The target is the RNA chaperone Hfq from Paenibacillus.

Target sequence: MSNKQFEIEDNTQDDLLQNLQNHRQMCTVITTNGVHLKGIIEGFDRYDIIIISTAGRKSLLSKKAISTIITEE

Starting minibinder sequence: SHKLQIIMPGLEDNPDLSDSEVMSQLNYTVSDLEYIREVYGFEDPEFDEIIEELKKVRKAFKKDPSEKNAKWFRKVKRKLRRFLNKFAKENQ

A model of the two together, with the target as the first chain:
């Protein structure tokens, strides 16, 4: 296991996801194909996230498909 | 006042991207930044300059997907990453 500098980026994303989940904070996730998902992070693992929309719909989303995560305090 | 947090996972340097992946990243990065500017009313001259440079890179790479233009994309991605990191620190 050599130098894993990309883990710093992975850790930053996971830190944000954990914070959003813990505080049940509303966020917008934009996919690489332009879908906008507004909701709360229910959970995540190494590969995927689950977001619950304001209408209660659960979406399973690959982390690879995420282009941007936006939140307001 | 409201604090805006923006994380864009695709900004890490990845020299192994295919031409189609570079075009995809250029398209969605520009689209996402324009969305942020429009929806949140974000006004910052450096942010605007980065968006405009990304548009120029996108146009150039579409015409000529060369290593020169791929390097230009990676340079502008580093500018954007530094901007977002600076922005995050100033707003924490």
């Amino acid at each position: 296991m050599s130098n894993k500098q990309f883990e710093i980026e992975d850790n930053t994303q996971d830190d944000l996801l954990q914070n959003l989940q813990n505080h049940r904070q509303m966020c917008t996730v934009i996919t690489t194909n332009g879908v906008h998902l507004k909701g709360i992070i229910e959970g995540f693992d190494r590969y995927d996230i689950i977001i619950i929309s304001t209408a209660g719909r659960k979406s399973l989303l690959s982390k690879k498909a995420i282009s941007t995560i936006i939140t307001e305090e | 006042s409201h604090k805006l947090q923006i994380i864009m996972p695709g900004l890490e340097d990845n020299p192994d991207l295919s031409d189609s992946e570079v075009m995809s990243q250029l398209n969605y990065t520009v689209s996402d930044l324009e969305y942020i500017r429009e929806v949140y009313g974000f006004e910052d001259p450096e942010f605007d300059e980065i968006i405009e440079e990304l548009k120029k890179v996108r146009k150039a790479f579409k015409k000529d997907p060369s290593e020169k233009n791929a390097k230009w994309f990676r340079k502008v991605k580093r500018k954007l990453r530094r901007f977002l990191n600076k922005f995050a620190k100033e707003n924490q």

All structures and binding outcomes described here are computed predictions, and none has been measured.

The first mutant combines Y28D and R81N. In the starting design, which serves as the baseline, Y28 in binder helix 1 rests against target T32 and S67, while R81 in helix 3 has no stable contact. In this variant, predicted recognition of the target is far poorer. No reliable binding mode emerges. Loss of the aromatic ring is a plausible cause, but the two substitutions are not separated.

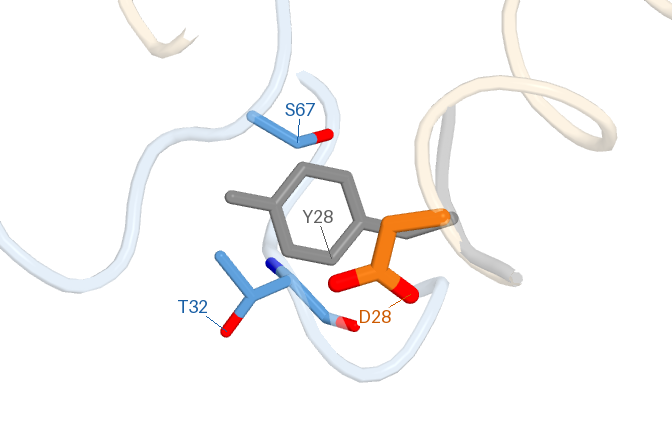
Y28D is overlaid on the baseline pose near target T32 and S67, with the old side chain gray, the new one orange and target residues blue. Throughout, dashed lines are the polar contacts of just the one model drawn; some don't hold up in repeat predictions, and the text doesn't count them.

The next mutant pairs I7Y with Y35N. I7, on the binder's strand, touches target L16 and forms a backbone hydrogen bond with I69; Y35, in helix 1, lies against target I30, H36 and I70. With these substitutions, predicted affinity falls sharply. The binder can no longer be placed with confidence, possibly through crowding at position 7, loss of a broad packing surface at position 35, or both.

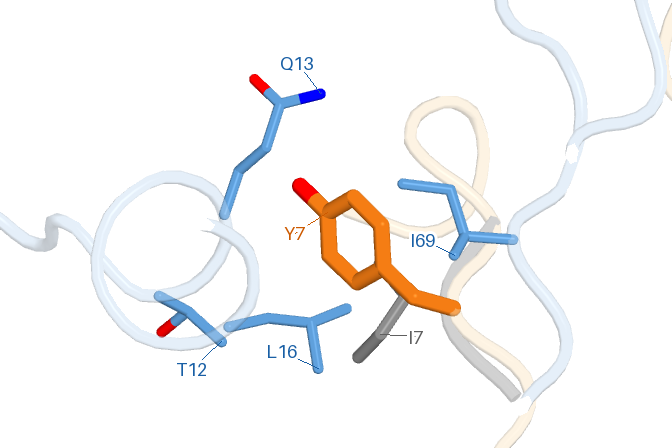
I7Y is shown with target T12, Q13, L16 and I69.

L4I alters a binder loop residue that only grazes target I70, T71 and E72. The binder carrying it roughly matches the baseline in predicted binding, and the substitution is not kept. I4 settles against target E72, but rearranging the branches of this peripheral side chain appears to matter little.

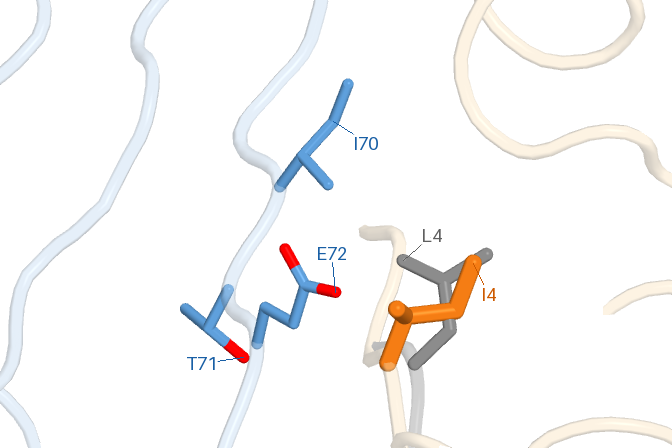
L4I is shown beside target I70, T71 and E72.

Another mutant joins I7Y with D32M. Binder I7 contacts target L16 and I69, while D32 in helix 1 sits against target I30 and T68 and hydrogen-bonds to S67 and T68. In this variant, modelled recognition is much poorer, and no dependable complex forms. Methionine cannot reproduce the carboxylate's hydrogen bonds, and tyrosine may be too bulky for position 7, so either could be responsible.

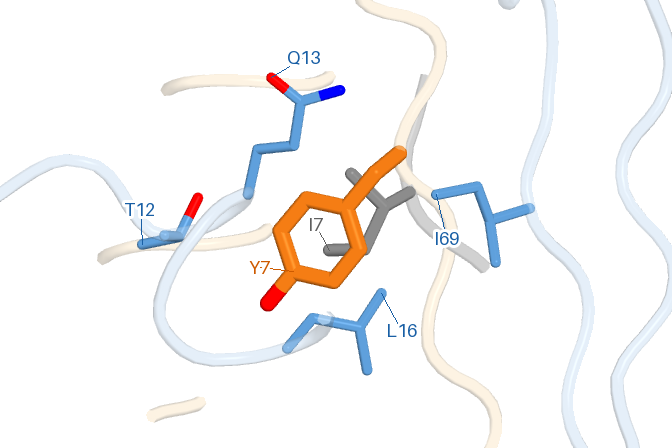
I7Y is shown near target T12, Q13, L16 and I69.

I7V shortens the same strand residue, which faces target L16 and pairs with I69. With the binder modified in this way, predicted affinity holds steady, and I7 is retained. V7 preserves both the L16 contact and the backbone hydrogen bond. Like isoleucine, valine is hydrophobic, β-branched and well suited to a strand, which probably explains the tolerance.

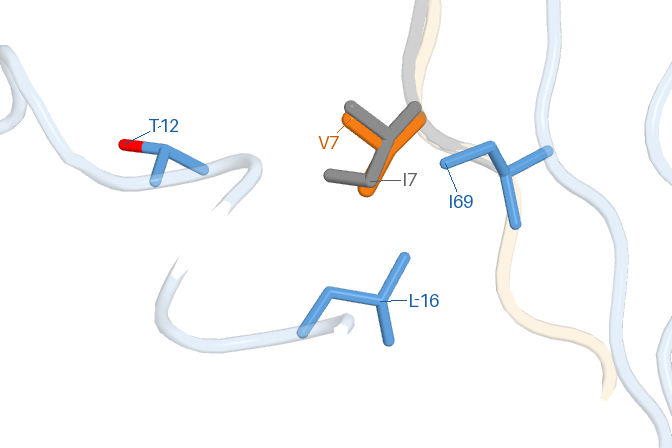
I7V is shown with target T12, L16 and I69.

Y28L replaces the binder ring that lies on target T32 and S67 with an aliphatic side chain. This mutant is predicted to underperform the baseline by a wide margin and has no well-defined position on the target. Hydrophobicity alone therefore seems insufficient at position 28, where the flat shape or reach of a ring may be needed.

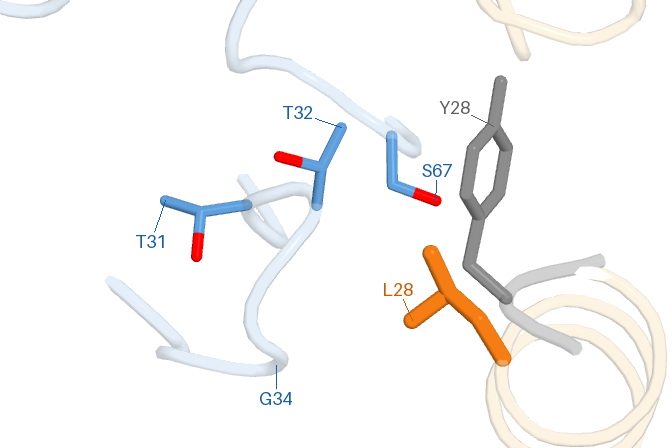
Y28L is shown with target T31, T32, G34 and S67.

K3R and P9A are introduced together. Binder K3, in a loop, shares a backbone hydrogen bond with target E73, and P9, on the strand, touches target Q13. In the double mutant, computed recognition is far poorer, with no trustworthy bound arrangement. Removing proline may loosen the local backbone, but an effect of the arginine cannot be excluded.

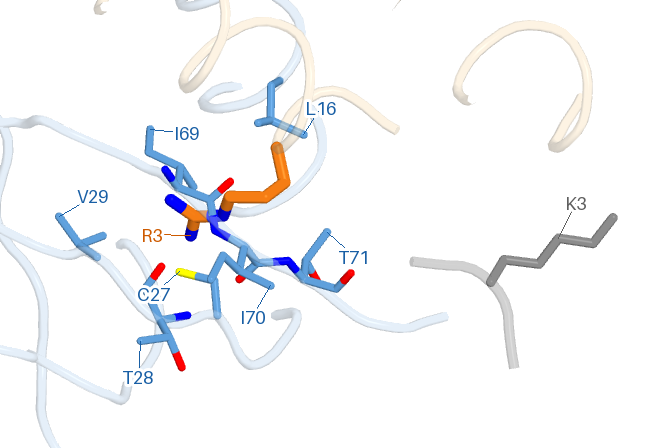
K3R is overlaid on the baseline pose, with target residues including L16, T28, I69, I70 and T71.

K3Y changes only the binder lysine whose backbone pairs with target E73. With this substitution, expected affinity drops steeply, and the binder's placement becomes uncertain. The contacts do not explain the result, since tyrosine could in principle make the same backbone bond.

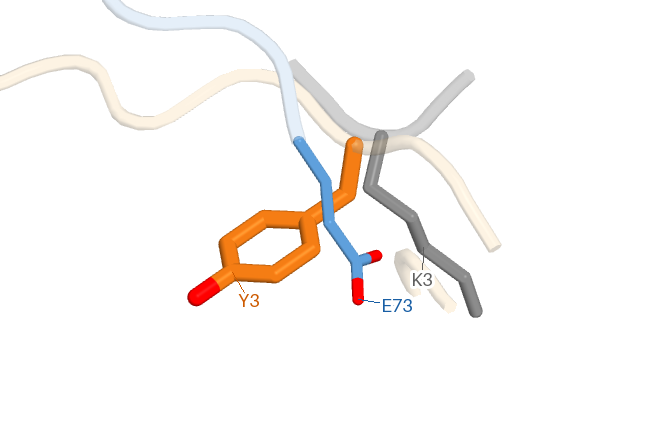
K3Y is overlaid on the baseline pose beside target E73.

The next mutant carries Y40L and E43K. Y40 in binder helix 1 leans on target I70 and E72, whereas loop residue E43 has no persistent partner. This binder underperforms the baseline in predicted binding. L40 still reaches I70 but not E72, K43 stays unengaged, and binder Q5 loses its packing against target T71. Reduced coverage of this target segment may account for the decline, although the charge reversal could contribute.

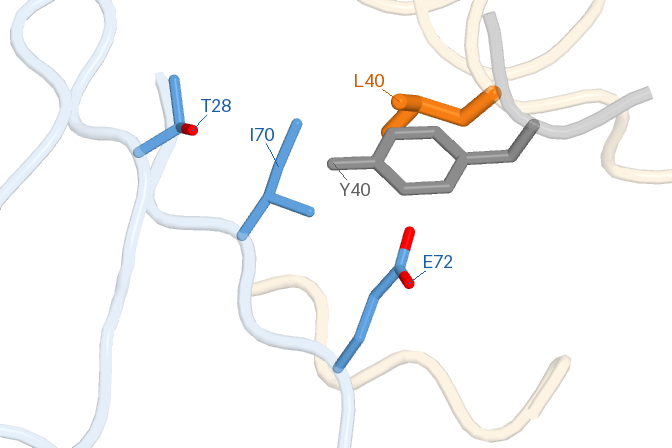
Y40L is shown with target T28, I70 and E72.

E12K and Y28F alter a binder loop residue that brushes target E9 and the tyrosine lying on target T32 and S67. In this variant, predicted recognition is intact, and the baseline is unchanged. F28 keeps both contacts, while K12 makes no lasting one. Binder I7 adds packing against target I69, and binder G10 gains backbone bonds to target I66 and S67, without evident benefit. Set beside the aspartate and leucine mutants, this suggests that position 28 depends on its ring more than its hydroxyl.

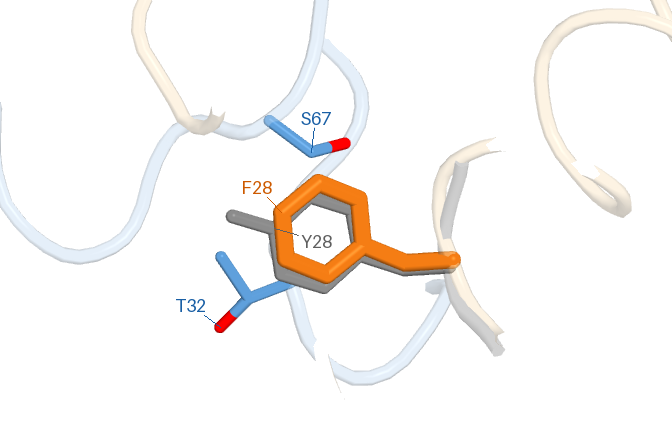
Y28F is shown beside target T32 and S67.

D32M is now made alone, removing the binder carboxylate that bonds to target S67 and T68 next to I30. With this single modification, predicted affinity falls greatly, and no convincing complex is found. A longer, nonpolar side chain probably fits poorly against these polar residues. Because D32M is damaging by itself, its earlier pairing with I7Y says little about tyrosine at position 7.

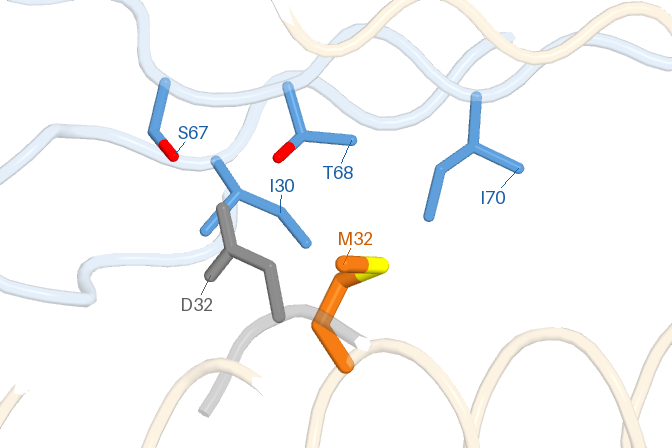
D32M is shown with target I30, S67, T68 and I70.

Another mutant combines E12M, at the binder loop position skimming target E9, with D32S, at the aspartate contacting target I30, S67 and T68. It is on a par with the baseline in modelled binding and is not adopted. M12 has no regular contact, and S32 gives up the packing but keeps hydrogen bonds to S67 and T68. The binder strand also adjusts: I7 reaches target L17 and L20, M8 trades packing on T68 for a backbone bond to Q13, and P9 leaves Q13. A short hydrogen-bonding side chain appears sufficient at position 32.

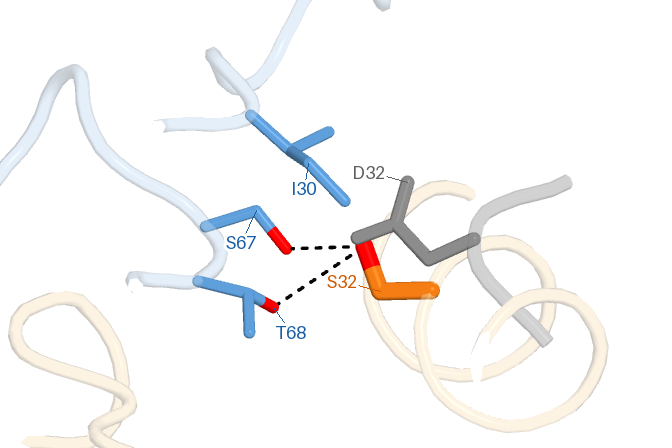
D32S is shown with target I30, S67 and T68.

P9F and R81F replace the binder strand proline that touches target Q13 and the helix 3 arginine that lacks a stable contact. In this variant, predicted recognition is far better, and it becomes the baseline. F9 nestles among target Q13, I49, K63, I66 and I69 and forms a backbone hydrogen bond with S67, while binder I7 gains contact with target L17. Phenylalanine supplies both a large ring for this mostly hydrophobic patch and the backbone NH that proline lacks. F81 shows no consistent contact here, so P9F is the likelier source of the gain, though it is not tested alone.

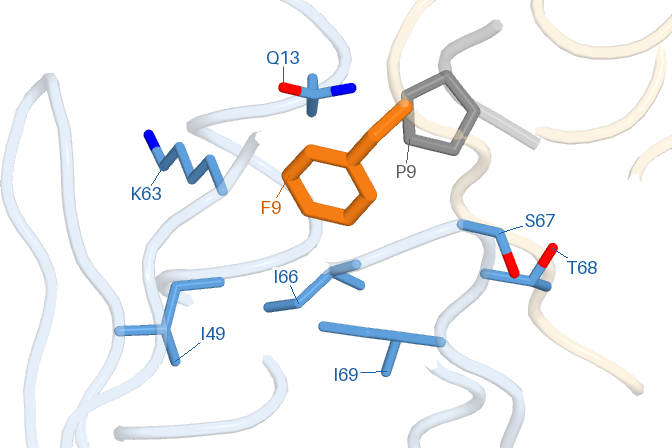
P9F is shown with target residues including Q13, I49, K63, I66, S67 and I69.

S31R lengthens a residue of binder helix 1 that has no sustained contact with the target. With this substitution, predicted affinity rises, and the mutant is carried forward as the baseline. R31 hydrogen-bonds to the backbone of target T31 and T32, although binder M8 loses its packing against target T68. Arginine probably spans a gap that serine cannot, bringing its donor groups to backbone carbonyls at the start of a target loop.

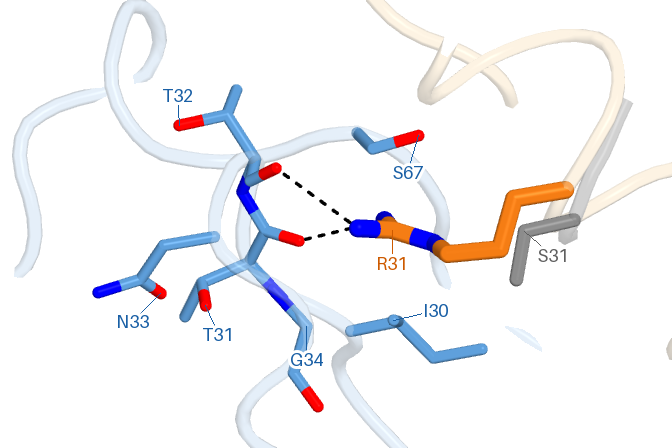
S31R is shown with target I30 through G34 and S67.

L4M revisits the binder loop leucine, now in marginal contact with target I70 and T71. The binder carrying it is predicted to bind about as well as the baseline, so L4 stays. M4 only skims target I70, T71 and E72, while target Q13 gains packing from binder F9 and loses a bond to the backbone of binder M8. Position 4 again seems too peripheral for a conservative change to matter.

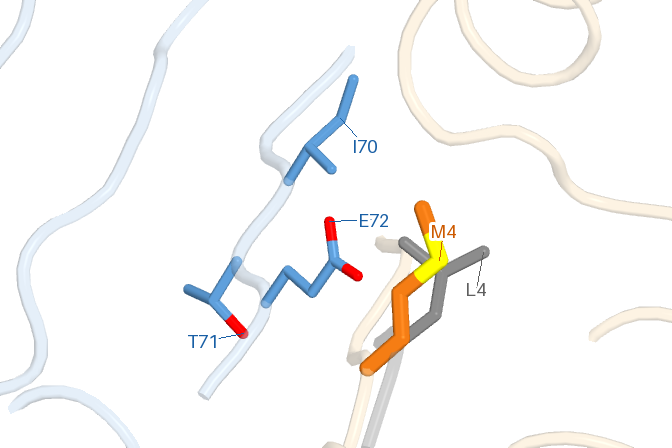
L4M is shown beside target I70, T71 and E72.

The next mutant pairs D13L with F81L. Binder D13 lies in a loop without a steady partner, whereas F81, in the current baseline, rests against target D10. In this variant, computed recognition is much poorer. Neither leucine engages the target. Binder Q5 loses packing and a hydrogen bond at target T71, and binder I7 loses contact with target Q13. New contacts from binder F9 to Q13, and from binder G10 and R31 to target S67, do not compensate. The F81 ring may help seat helix 3, but the loss of D13 could also disturb the binder's loop.

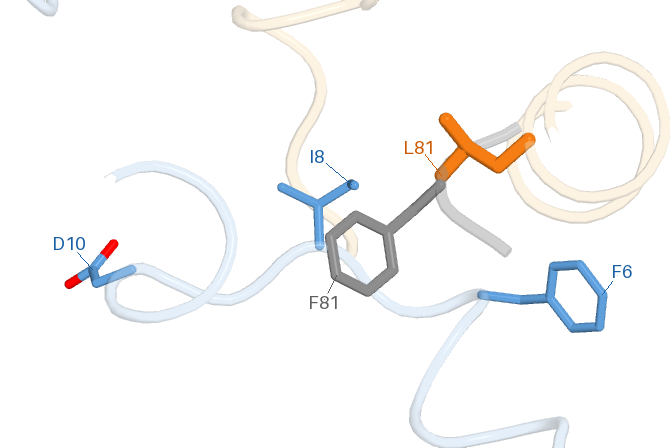
F81L is shown with target F6, I8 and D10.

F9L and Y28R replace two binder rings: F9 contacts target L17, I49, K63, I66 and I69, and Y28 covers target T32 and S67. This mutant falls far short of the baseline in predicted binding. L9 keeps the backbone bond to S67 but packs only against Q13 and I66, and R28 touches only T32. An added backbone bond between binder G10 and target S67 does not offset this. Reduced packing at either site, or both, probably underlies the decline.

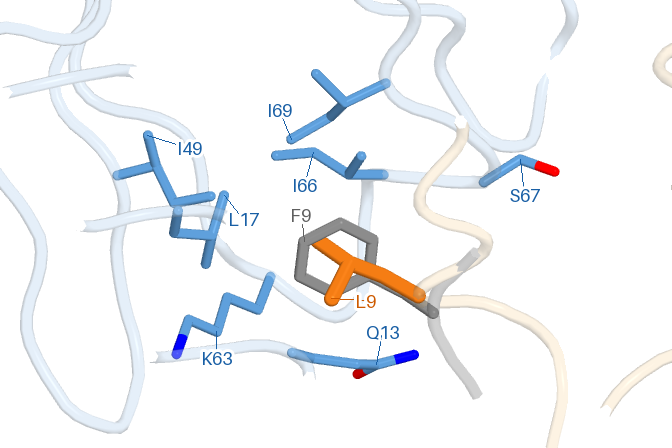
F9L is shown with target Q13, L17, I49, K63, I66, S67 and I69.

D32E and F81V change the binder aspartate that contacts target I30, S67 and T68 and the phenylalanine beside target D10. In this variant, modelled recognition is far poorer. E32 still touches I30 but loses the hydrogen bonds, V81 has no stable contact, and binder R31 loses its bond to the backbone of target T31. Glutamate keeps the charge but may be too long for this site, although its effect cannot be separated from that of F81V.

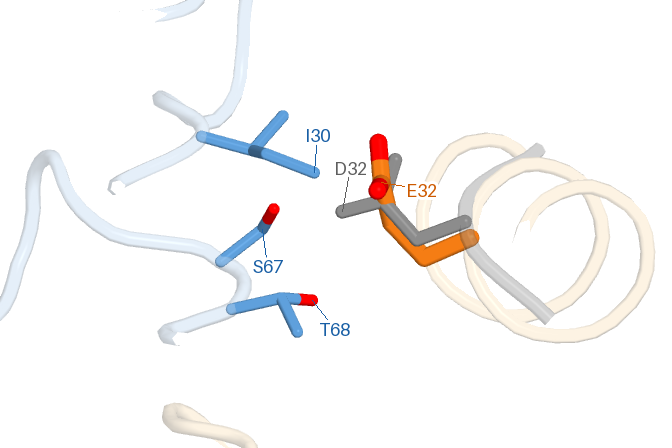
D32E is shown with target I30, S67 and T68.

The best design overall carries P9F, S31R and R81F. It is predicted to bind far better than the starting design, and its interface is modelled with confidence.

Final sequence: SHKLQIIMFGLEDNPDLSDSEVMSQLNYTVRDLEYIREVYGFEDPEFDEIIEELKKVRKAFKKDPSEKNAKWFRKVKRKLFRFLNKFAKENQ

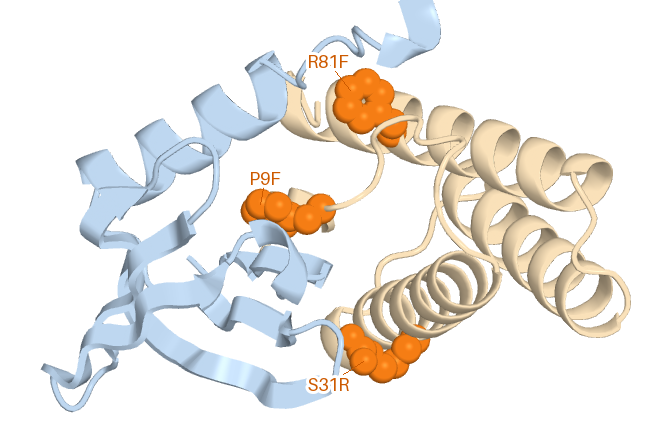
The final complex is shown with the target pale blue, the binder pale orange and the side chains that differ from the start as orange spheres.

The predictions favor a binder whose strand pairs with the target's S67–T71 strand through the backbones of Q5, I7 and F9. Along it, position 7 suits a β-branched hydrophobic residue facing target L16, and position 9 suits an aromatic ring that reaches target L17, I49, K63, I66 and I69.

On binder helix 1, they favor tyrosine or phenylalanine at 28, arginine at 31 to reach the backbone of target T31 and T32, and a short polar residue, aspartate or serine, at 32 to bond with target S67 and T68. Binder Y35, I36 and Y40 provide hydrophobic cover for target I70. Helix 3 adds contacts from F81 and N85 to target D10 and from A88 to target L16, with phenylalanine the best-supported choice at 81.

The clearest substitutions to avoid are Y28L, D32M and K3Y, each of which sharply lowers predicted binding on its own. Charged residues at 28, glutamate at 32, tyrosine at 7 and smaller side chains at 9, 35, 40 or 81 also look unfavorable, though that evidence comes only from double mutants.